Substitutions in a minibinder against a YueI family protein

The target is a YueI family protein from a Peptococcaceae bacterium.

Target sequence: MSNDWEKERLKNFAAKSELEQTIAVGIHGTPELKYEEKRRHLGEFRERVLKLLTKGQVMENKIYQEIVEALQDQRATKMLIHGDIAYRFRSKYQKIANELKKPYTIVHDPELKGDVGLVIASDQAVDVEDIYI

Starting binder sequence: MEELRRRLKAAIRRLQRNLPFLPKRRAKYFIKKLRGFLKKIERIREKDPQEAKEVIQGARAALAEVARELAAQ

Structure prediction before any mutation:
């Protein structure tokens, strides 16, 4: 997903009234904090993440059962995979997502940061505290 | 694959020549994205046709985005 939409949201946030901005910050943090957070979670809001793997964990010759369980969760709506991970490493998770009828996206975004390689996410806040394995 | 590589390089050069006439953050973002695909193309192994398919598809989508960006100027 392109970060241009997030930068446009920053502009729209600045156009809001002071009251609206205060409420938004109180609930979700500042837009800049959300932008940096999303860069670390393959473009997804941290509160929507059910479980994640680091790039190194995706590249291991095994399947983390916690990811299969996260994909089976009714709240899981998508899987995101870092575009720098070669197909030979990510294919095992893509096949599982397909079998479970969950869509996945390969994220080719040069502004991503951190070591996250795969994210299972909801389209709503789930506020899971322990998203690392 | 050579034609895609040429198209990526040509799009980068066009963005660079048009930097003064484009929103700079968007132009630099696309240049970096296209360079990323050039790097991924160099990493494609001949025995991995699915990786090639996905990189080609992603690169073509990025070129289409760049074409729309340049046409809007």
């Amino acid at each position: 997903m392109s970060n241009d939409w997030e930068k446009e949201r920053l502009k729209n946030f600045a156009a809001k009234s002071e009251l609206e901005q205060t409420i938004a910050v109180g609930i979700h943090g500042t837009p800049e904090l959300k932008y940096e957070e999303k860069r670390r979670h393959l473009g997804e809001f941290r509160e929507r993440v059910l479980k994640l793997l680091t790039k190194g964990q995706v590249m291991e010759n095994k399947i983390y059962q916690e990811i299969v369980e996260a994909l089976q969760d009714q709240r899981a709506t998508k899987m995101l995979i870092h575009g720098d991970i070669a197909y030979r490493f990510r294919s095992k998770y893509q096949k599982i997502a397909n079998e479970l009828k969950k869509p996945y996206t390969i994220v080719h975004d040069p502004e991503l940061k951190g070591d996250v390689g795969l994210v299972i996410a909801s389209d709503q806040a789930v506020d899971v505290e322990d998203i690392y394995i | 694959m050579e034609e895609l590589r040429r198209r990526l390089k040509a799009a980068i050069r066009r963005l660079q020549r048009n930097l003064p006439f484009l929103p700079k953050r968007r132009a630099k973002y696309f240049i970096k994205k296209l360079r990323g695909f050039l790097k991924k193309i160099e990493r494609i192994r001949e025995k991995d046709p699915q990786e090639a398919k996905e990189v080609i598809q992603g690169a073509r989508a990025a070129l289409a985005e760049v074409a729309r960006e340049l046409a809007a100027q």

All structures and binding changes here are computed predictions, not experimental observations.

1. The starting binder is the first template, the design to beat. It has no reliable modelled pose, so its G58, in helix 3, has no known partner. Is mutant G58A predicted to bind better than the template, worse, or the same? Prediction: Better. The binder settles into a pose with A58 against target H108. Alanine probably steadies the helix while offering the histidine a small nonpolar surface. This mutant becomes the template.

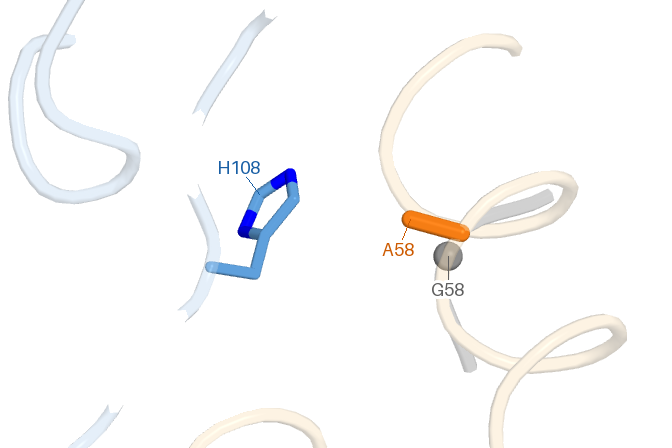
G58A beside target H108, with the old side chain gray, the new one orange and target residues blue. Dashes in these pictures mark polar contacts in a single prediction; the description keeps to bonds found in a majority of the models.

2. In helix 2, binder R25 grazes target K7, while binder K40 forms a salt bridge with target D84 and both packs against and hydrogen-bonds to target H108. What is the expected binding consequence of R25E+K40M? Prediction: Reduced binding. The pose changes, placing E25 against target P31 and the like-charged E32, and M40 against target P110. Losing the lysine's polar contacts is a plausible cause, though the charge reversal may contribute. The template stays.

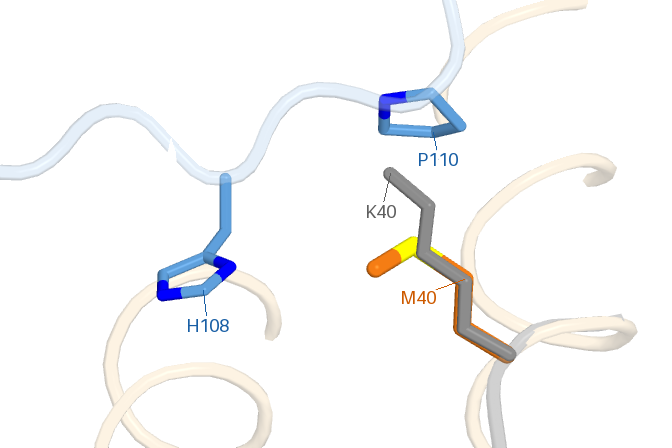
K40M with target H108 and P110, the old binder laid onto the new pose.

3. Binder K28, in helix 2, has no lasting target contact, and binder Q50, in helix 3, rests on target Y87. For predicted binding, is K28L+Q50E an upgrade or a downgrade? Prediction: An upgrade. L28 makes no steady contact either, and E50 still rests on Y87, so the contacts do not explain the gain. Both substitutions enter the template.

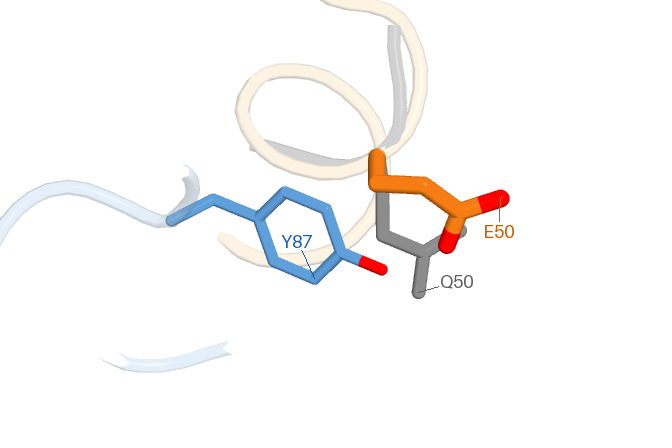
Q50E beside target Y87.

4. Binder R25 now has no steady partner. Binder E51, in helix 3, packs against target A86 and Y87, hydrogen-bonds to the Y87 backbone and pairs with the charge of target R90. Is R25H+E51I a predicted upgrade? Prediction: No, a large downgrade. No dependable pose is found, and the template stays. E51I is the likelier cause, since isoleucine's side chain can form neither a hydrogen bond nor a salt bridge.

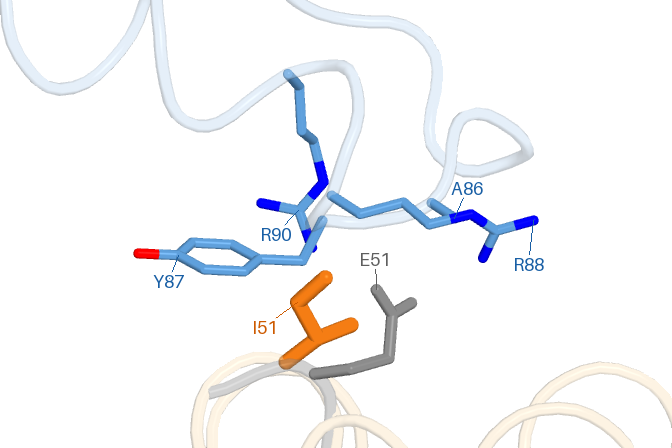
E51I with target A86, Y87, R88 and R90, laid onto the template's pose.

5. In helix 3, binder E54 forms a salt bridge with target R90, packs against target I106 and hydrogen-bonds to target H108, which binder A58 also touches. Does E54Q+A58E improve the predicted affinity? Prediction: No, affinity drops sharply. The model cannot place the mutant reliably. Glutamine removes the charge at 54, and glutamate may be too large and polar at 58; either could be responsible. Neither is kept.

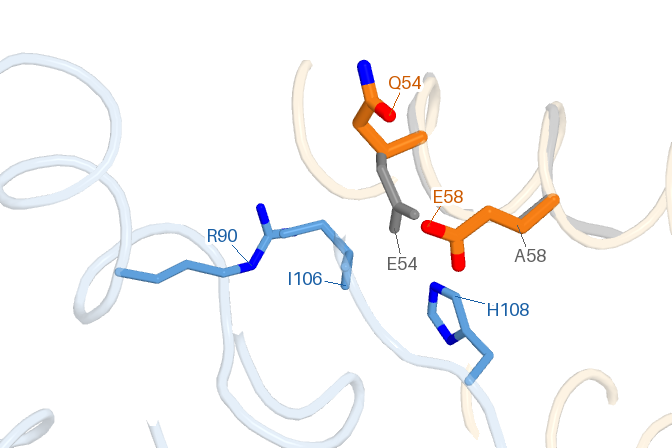
E54Q+A58E with target R90, I106 and H108, laid onto the template's pose.

6. Binder R45, in helix 2, lies near the like-charged target R88, and binder E54 reaches target R90, I106 and H108. Is R45A+E54D predicted to bind better, worse, or the same? Prediction: Much worse. No convincing pose emerges, so the template stands. Aspartate keeps the charge but is one carbon shorter, which suggests that reach matters at 54, although R45A may share the blame.

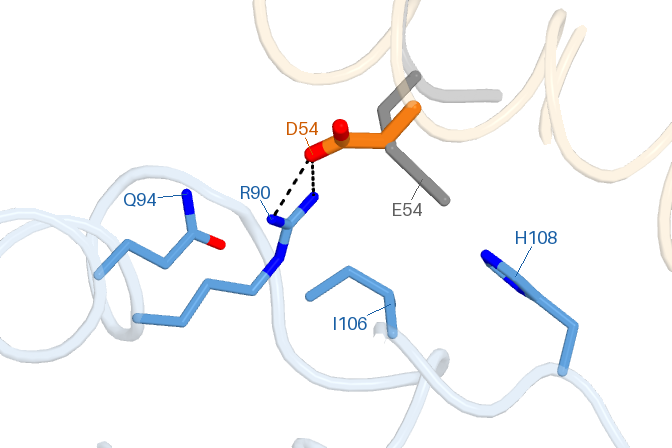
E54D with target R90, Q94, I106 and H108.

7. Binder K40 engages target D84 and H108, and binder E51 engages target A86, Y87 and R90. How is K40E+E51M expected to affect binding? Prediction: Greatly reduced binding. The pose becomes uncertain, and the mutant is dropped. Glutamate at 40 would face the negative D84, while methionine at 51 lacks the carboxylate that met R90 and the Y87 backbone. Either change might suffice.

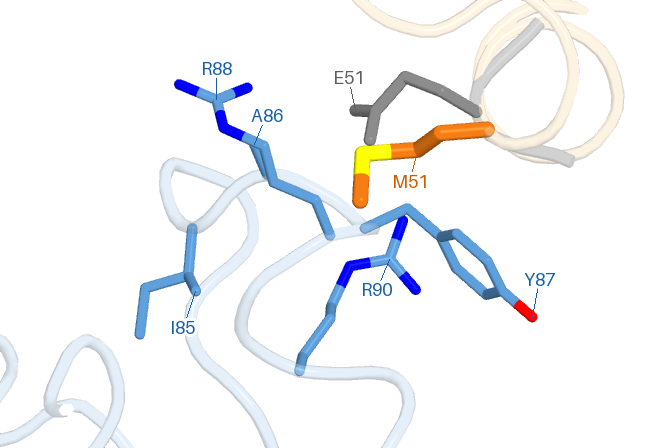
E51M with target I85, A86, Y87, R88 and R90, laid onto the template's pose.

8. Binder R45 sits close to target R88, and binder A58 lies against target H108. Is R45Y+A58N an upgrade or a downgrade in modelled binding? Prediction: A large downgrade. There is no trustworthy pose, and the template is unchanged. Asparagine is larger than alanine and less suited to a helix, so it may fit poorly beside H108, but the bulky Y45 cannot be cleared.

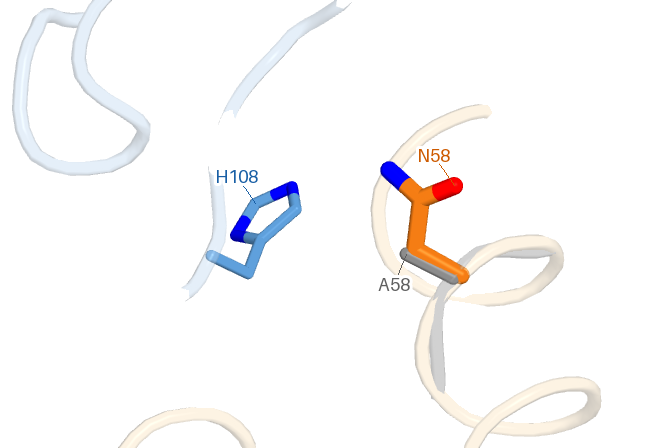
A58N beside target H108, laid onto the template's pose.

9. Binder Y29, in helix 2, lies against target P110 and E111, while binder E54 contacts target R90, I106 and H108. Is Y29H+E54N expected to be an upgrade? Prediction: No, a steep downgrade. The mutant has no reliable placement and is set aside. Histidine offers the target's loop a smaller ring, and asparagine lacks both the length and the charge of glutamate. Their effects cannot be separated.

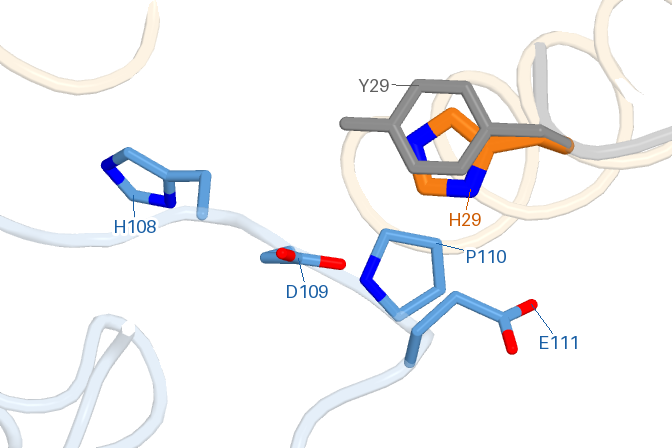
Y29H with target H108, D109, P110 and E111, laid onto the template's pose.

10. Binder K32, in helix 2, packs against target P110 and forms a salt bridge with target E111. Binder E51 meets target A86, Y87 and R90. Does K32H+E51P raise the computed affinity? Prediction: No, affinity falls steeply. No clear pose survives, and the template remains. Histidine is a short, mostly neutral substitute for lysine, and proline probably distorts helix 3 besides removing the carboxylate.

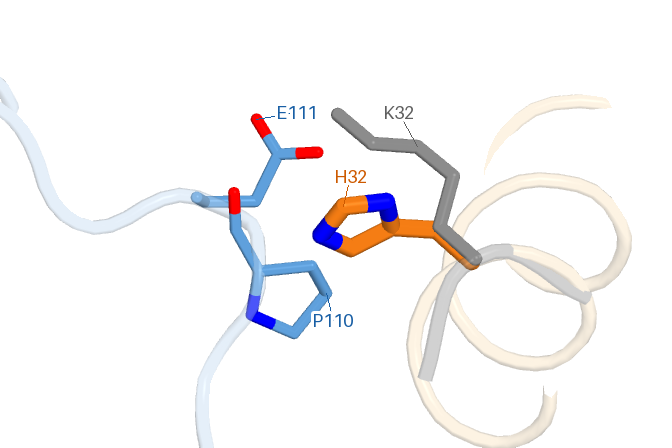
K32H with target P110 and E111, laid onto the template's pose.

11. Binder F37, in helix 2, presses against target H108, and binder D48, in the loop before helix 3, just brushes target Y87. Is the predicted binding of F37A+D48S better, worse, or the same? Prediction: Far worse. The model finds no firm pose, so both are discarded. Removing the phenyl ring probably leaves a gap beside H108, though D48S could also unsettle the loop.

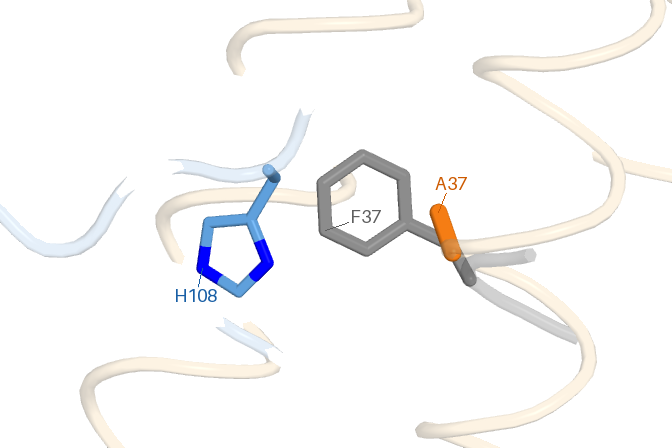
F37A beside target H108, laid onto the template's pose.

12. Binder R25 has no persistent contact, and binder R45 is near the positive target R88. What is the expected binding consequence of R25Q+R45S? Prediction: Essentially unaltered binding. Neither Q25 nor S45 holds a target contact, and the template is retained. Both arginines seem dispensable here, which points toward E51I, E54D and A58N as the main problems in mutants 4, 6 and 8.

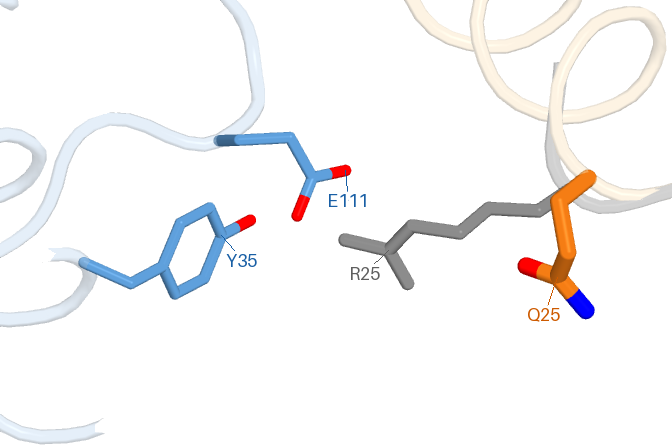
R25Q with target Y35 and E111.

13. Binder R45 neighbours target R88, and binder E51 pairs with target R90 while touching target A86 and Y87. For predicted binding, is R45N+E51K an upgrade or a downgrade? Prediction: A severe downgrade. The mutant cannot be placed with confidence, and the template holds. Since position 45 tolerates serine, suspicion falls on K51, which would bring a positive charge toward R90 and give up the carboxylate's hydrogen bond.

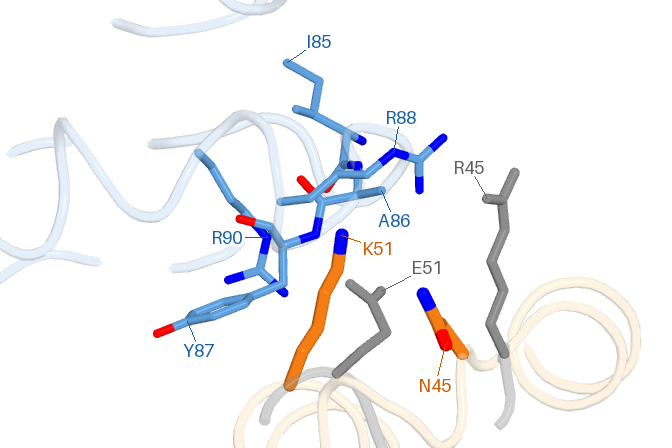
E51K+R45N with target I85, A86, Y87, R88 and R90, laid onto the template's pose.

14. Binder K40 bridges to target D84 and lies along target H108, hydrogen-bonding to it. Is K40Q a predicted upgrade? Prediction: No, a large downgrade. This substitution alone leaves no dependable pose, and it is not kept. Glutamine can hydrogen-bond but is shorter and neutral, so the site probably needs a long, positive side chain. That also fits the methionine and glutamate mutants.

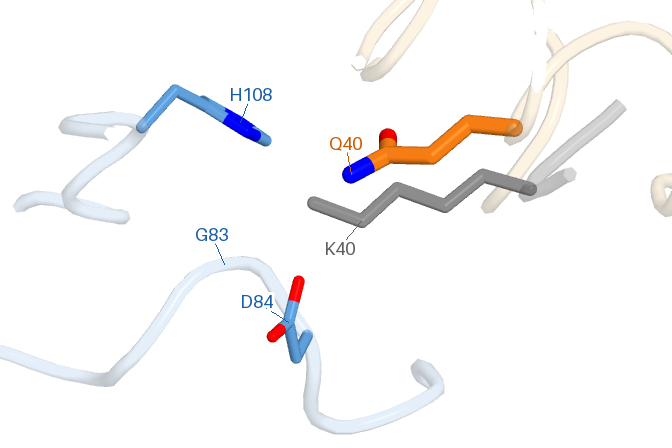
K40Q with target G83, D84 and H108.

15. Binder F30 and G36, both in helix 2, have no steady contact with the target. Does F30L+G36L improve the predicted affinity? Prediction: Yes, affinity improves greatly. L36 packs against target H108, D109 and P110, while L30 has no lasting partner. Binder Y29 gains packing and a hydrogen bond with D109, and binder K40 hydrogen-bonds to the backbone of target G83, although binder E51 loses its packing against target A86 and Y87. Leucine at 36 probably fills empty space and stiffens the helix, but a contribution from F30L cannot be excluded. Both join the template.

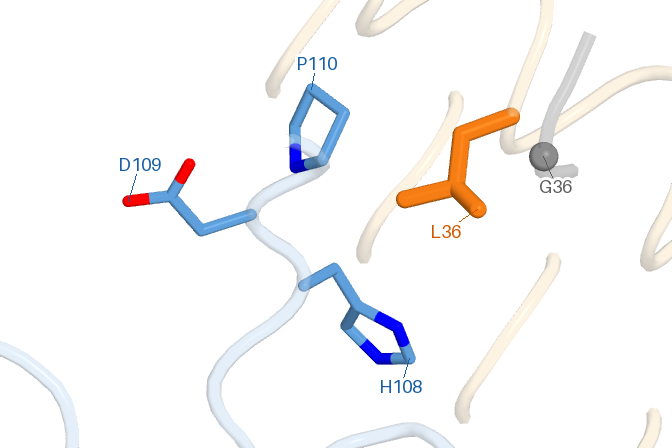
G36L with target H108, D109 and P110.

16. Neither binder K47, in the loop, nor binder I56, in helix 3, touches the target consistently. Is K47M+I56V predicted to bind better, worse, or the same? Prediction: Better. M47 and V56 make no steady contact either. Binder D48 now packs against target Y87, and binder E51 loses its salt bridge with target R90. A small shift of the loop and helix may be involved, but the contacts give no clear reason. This mutant becomes the template.

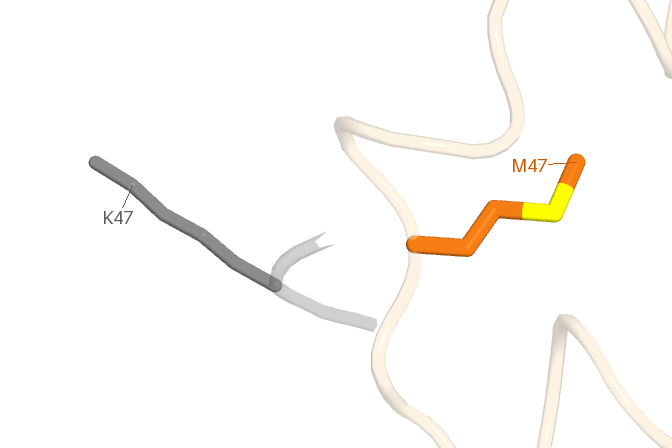
K47M, with the old binder laid onto the new pose and no target residue near enough to draw.

17. Binder F37 packs against target H108, which binder V55, in helix 3, touches only lightly. How is F37Y+V55I expected to affect binding? Prediction: Greatly reduced binding. Y37 and I55 meet H108 much as their predecessors do, but binder E54 and A58 lose contact with it, and E54 pairs with target R90 instead. The added hydroxyl, the added methyl or both may crowd the space around the histidine. The template stays.

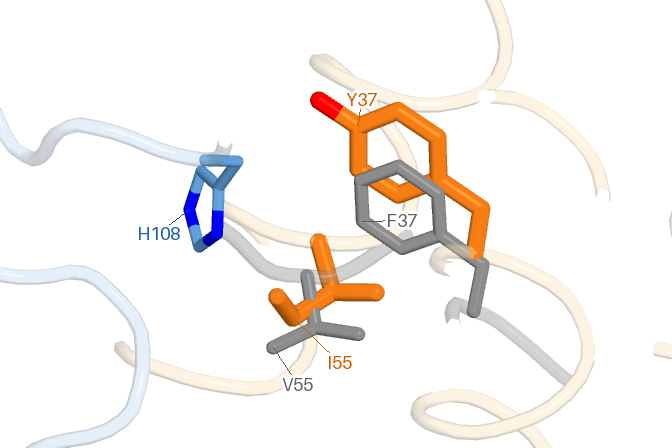
F37Y+V55I around target H108.

18. In the current template, binder E51 again packs against target A86 and Y87, and it hydrogen-bonds to the Y87 backbone. Is E51L an upgrade or a downgrade in predicted binding? Prediction: A large downgrade. L51 only skims target G83, I85, A86 and R90. Binder D48 takes up a hydrogen bond to the Y87 backbone and binder E54 pairs with R90, but binder L36 and K40 lose hold of target H108. With no salt bridge at 51 to lose, the glutamate's hydrogen bond and fit appear to be what matter, consistent with the other replacements there. E51L is not kept.

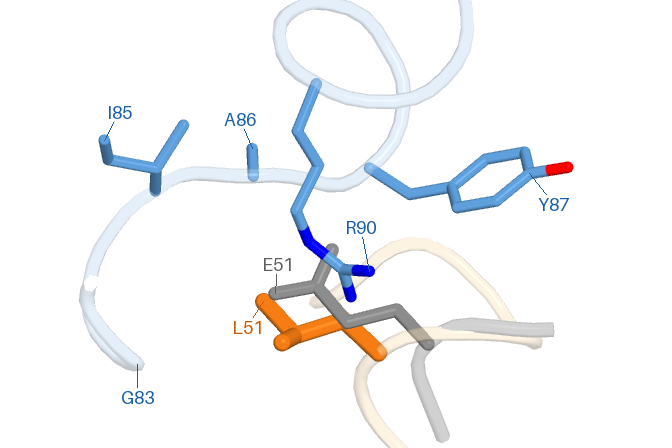
E51L with target G83, I85, A86, Y87 and R90.

The best design overall is mutant 16, which carries K28L+F30L+G36L+K47M+Q50E+I56V+G58A. It has a confidently modelled interface and is predicted to bind far better than the start.

Final binder sequence: MEELRRRLKAAIRRLQRNLPFLPKRRALYLIKKLRLFLKKIERIREMDPEEAKEVVQAARAALAEVARELAAQ

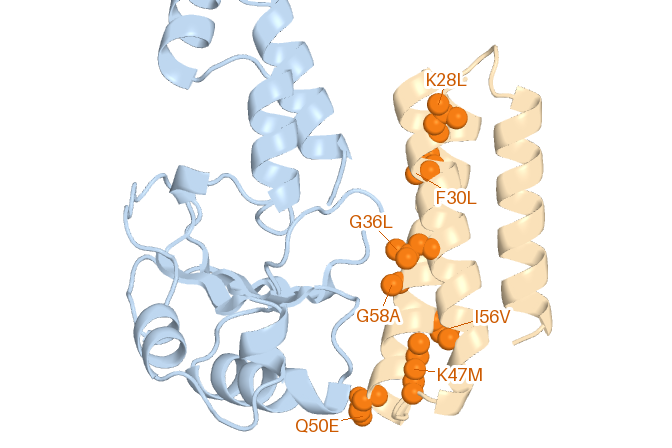
The final complex, with the target pale blue, the binder pale orange and side chains that differ from the start as orange spheres.

The predictions favor a binder that surrounds target H108 closely, using leucine at binder position 36, phenylalanine at 37, lysine at 40, glutamate at 54 and a small alanine at 58. The lysine also reaches target D84 and the G83 backbone, and the glutamate lies against target I106. They likewise favor glutamate at binder position 51, hydrogen-bonded to the backbone of target Y87, with binder D48 and E50 packed against that tyrosine. Single substitutions support the choices at 40, 51 and 58; the evidence at 36, 37 and 54 comes from paired changes.

Along the target loop from D109 to E111, the modelled interface uses an aromatic hydrogen-bonding residue, binder Y29, and the long, positive binder K32 and K33. Binder R25 reaches target Y35 and E111 in the final model, although an earlier template tolerates changing it together with R45.

The predictions argue against removing the positive charge at 40, replacing the glutamate at 51, or shortening or neutralizing the one at 54. Less directly, they disfavor larger polar residues at 58, a cavity at 37, and extra bulk at 37 and 55 together. A salt bridge to target R90 appears optional, and gaining one does not make up for losing contact with H108.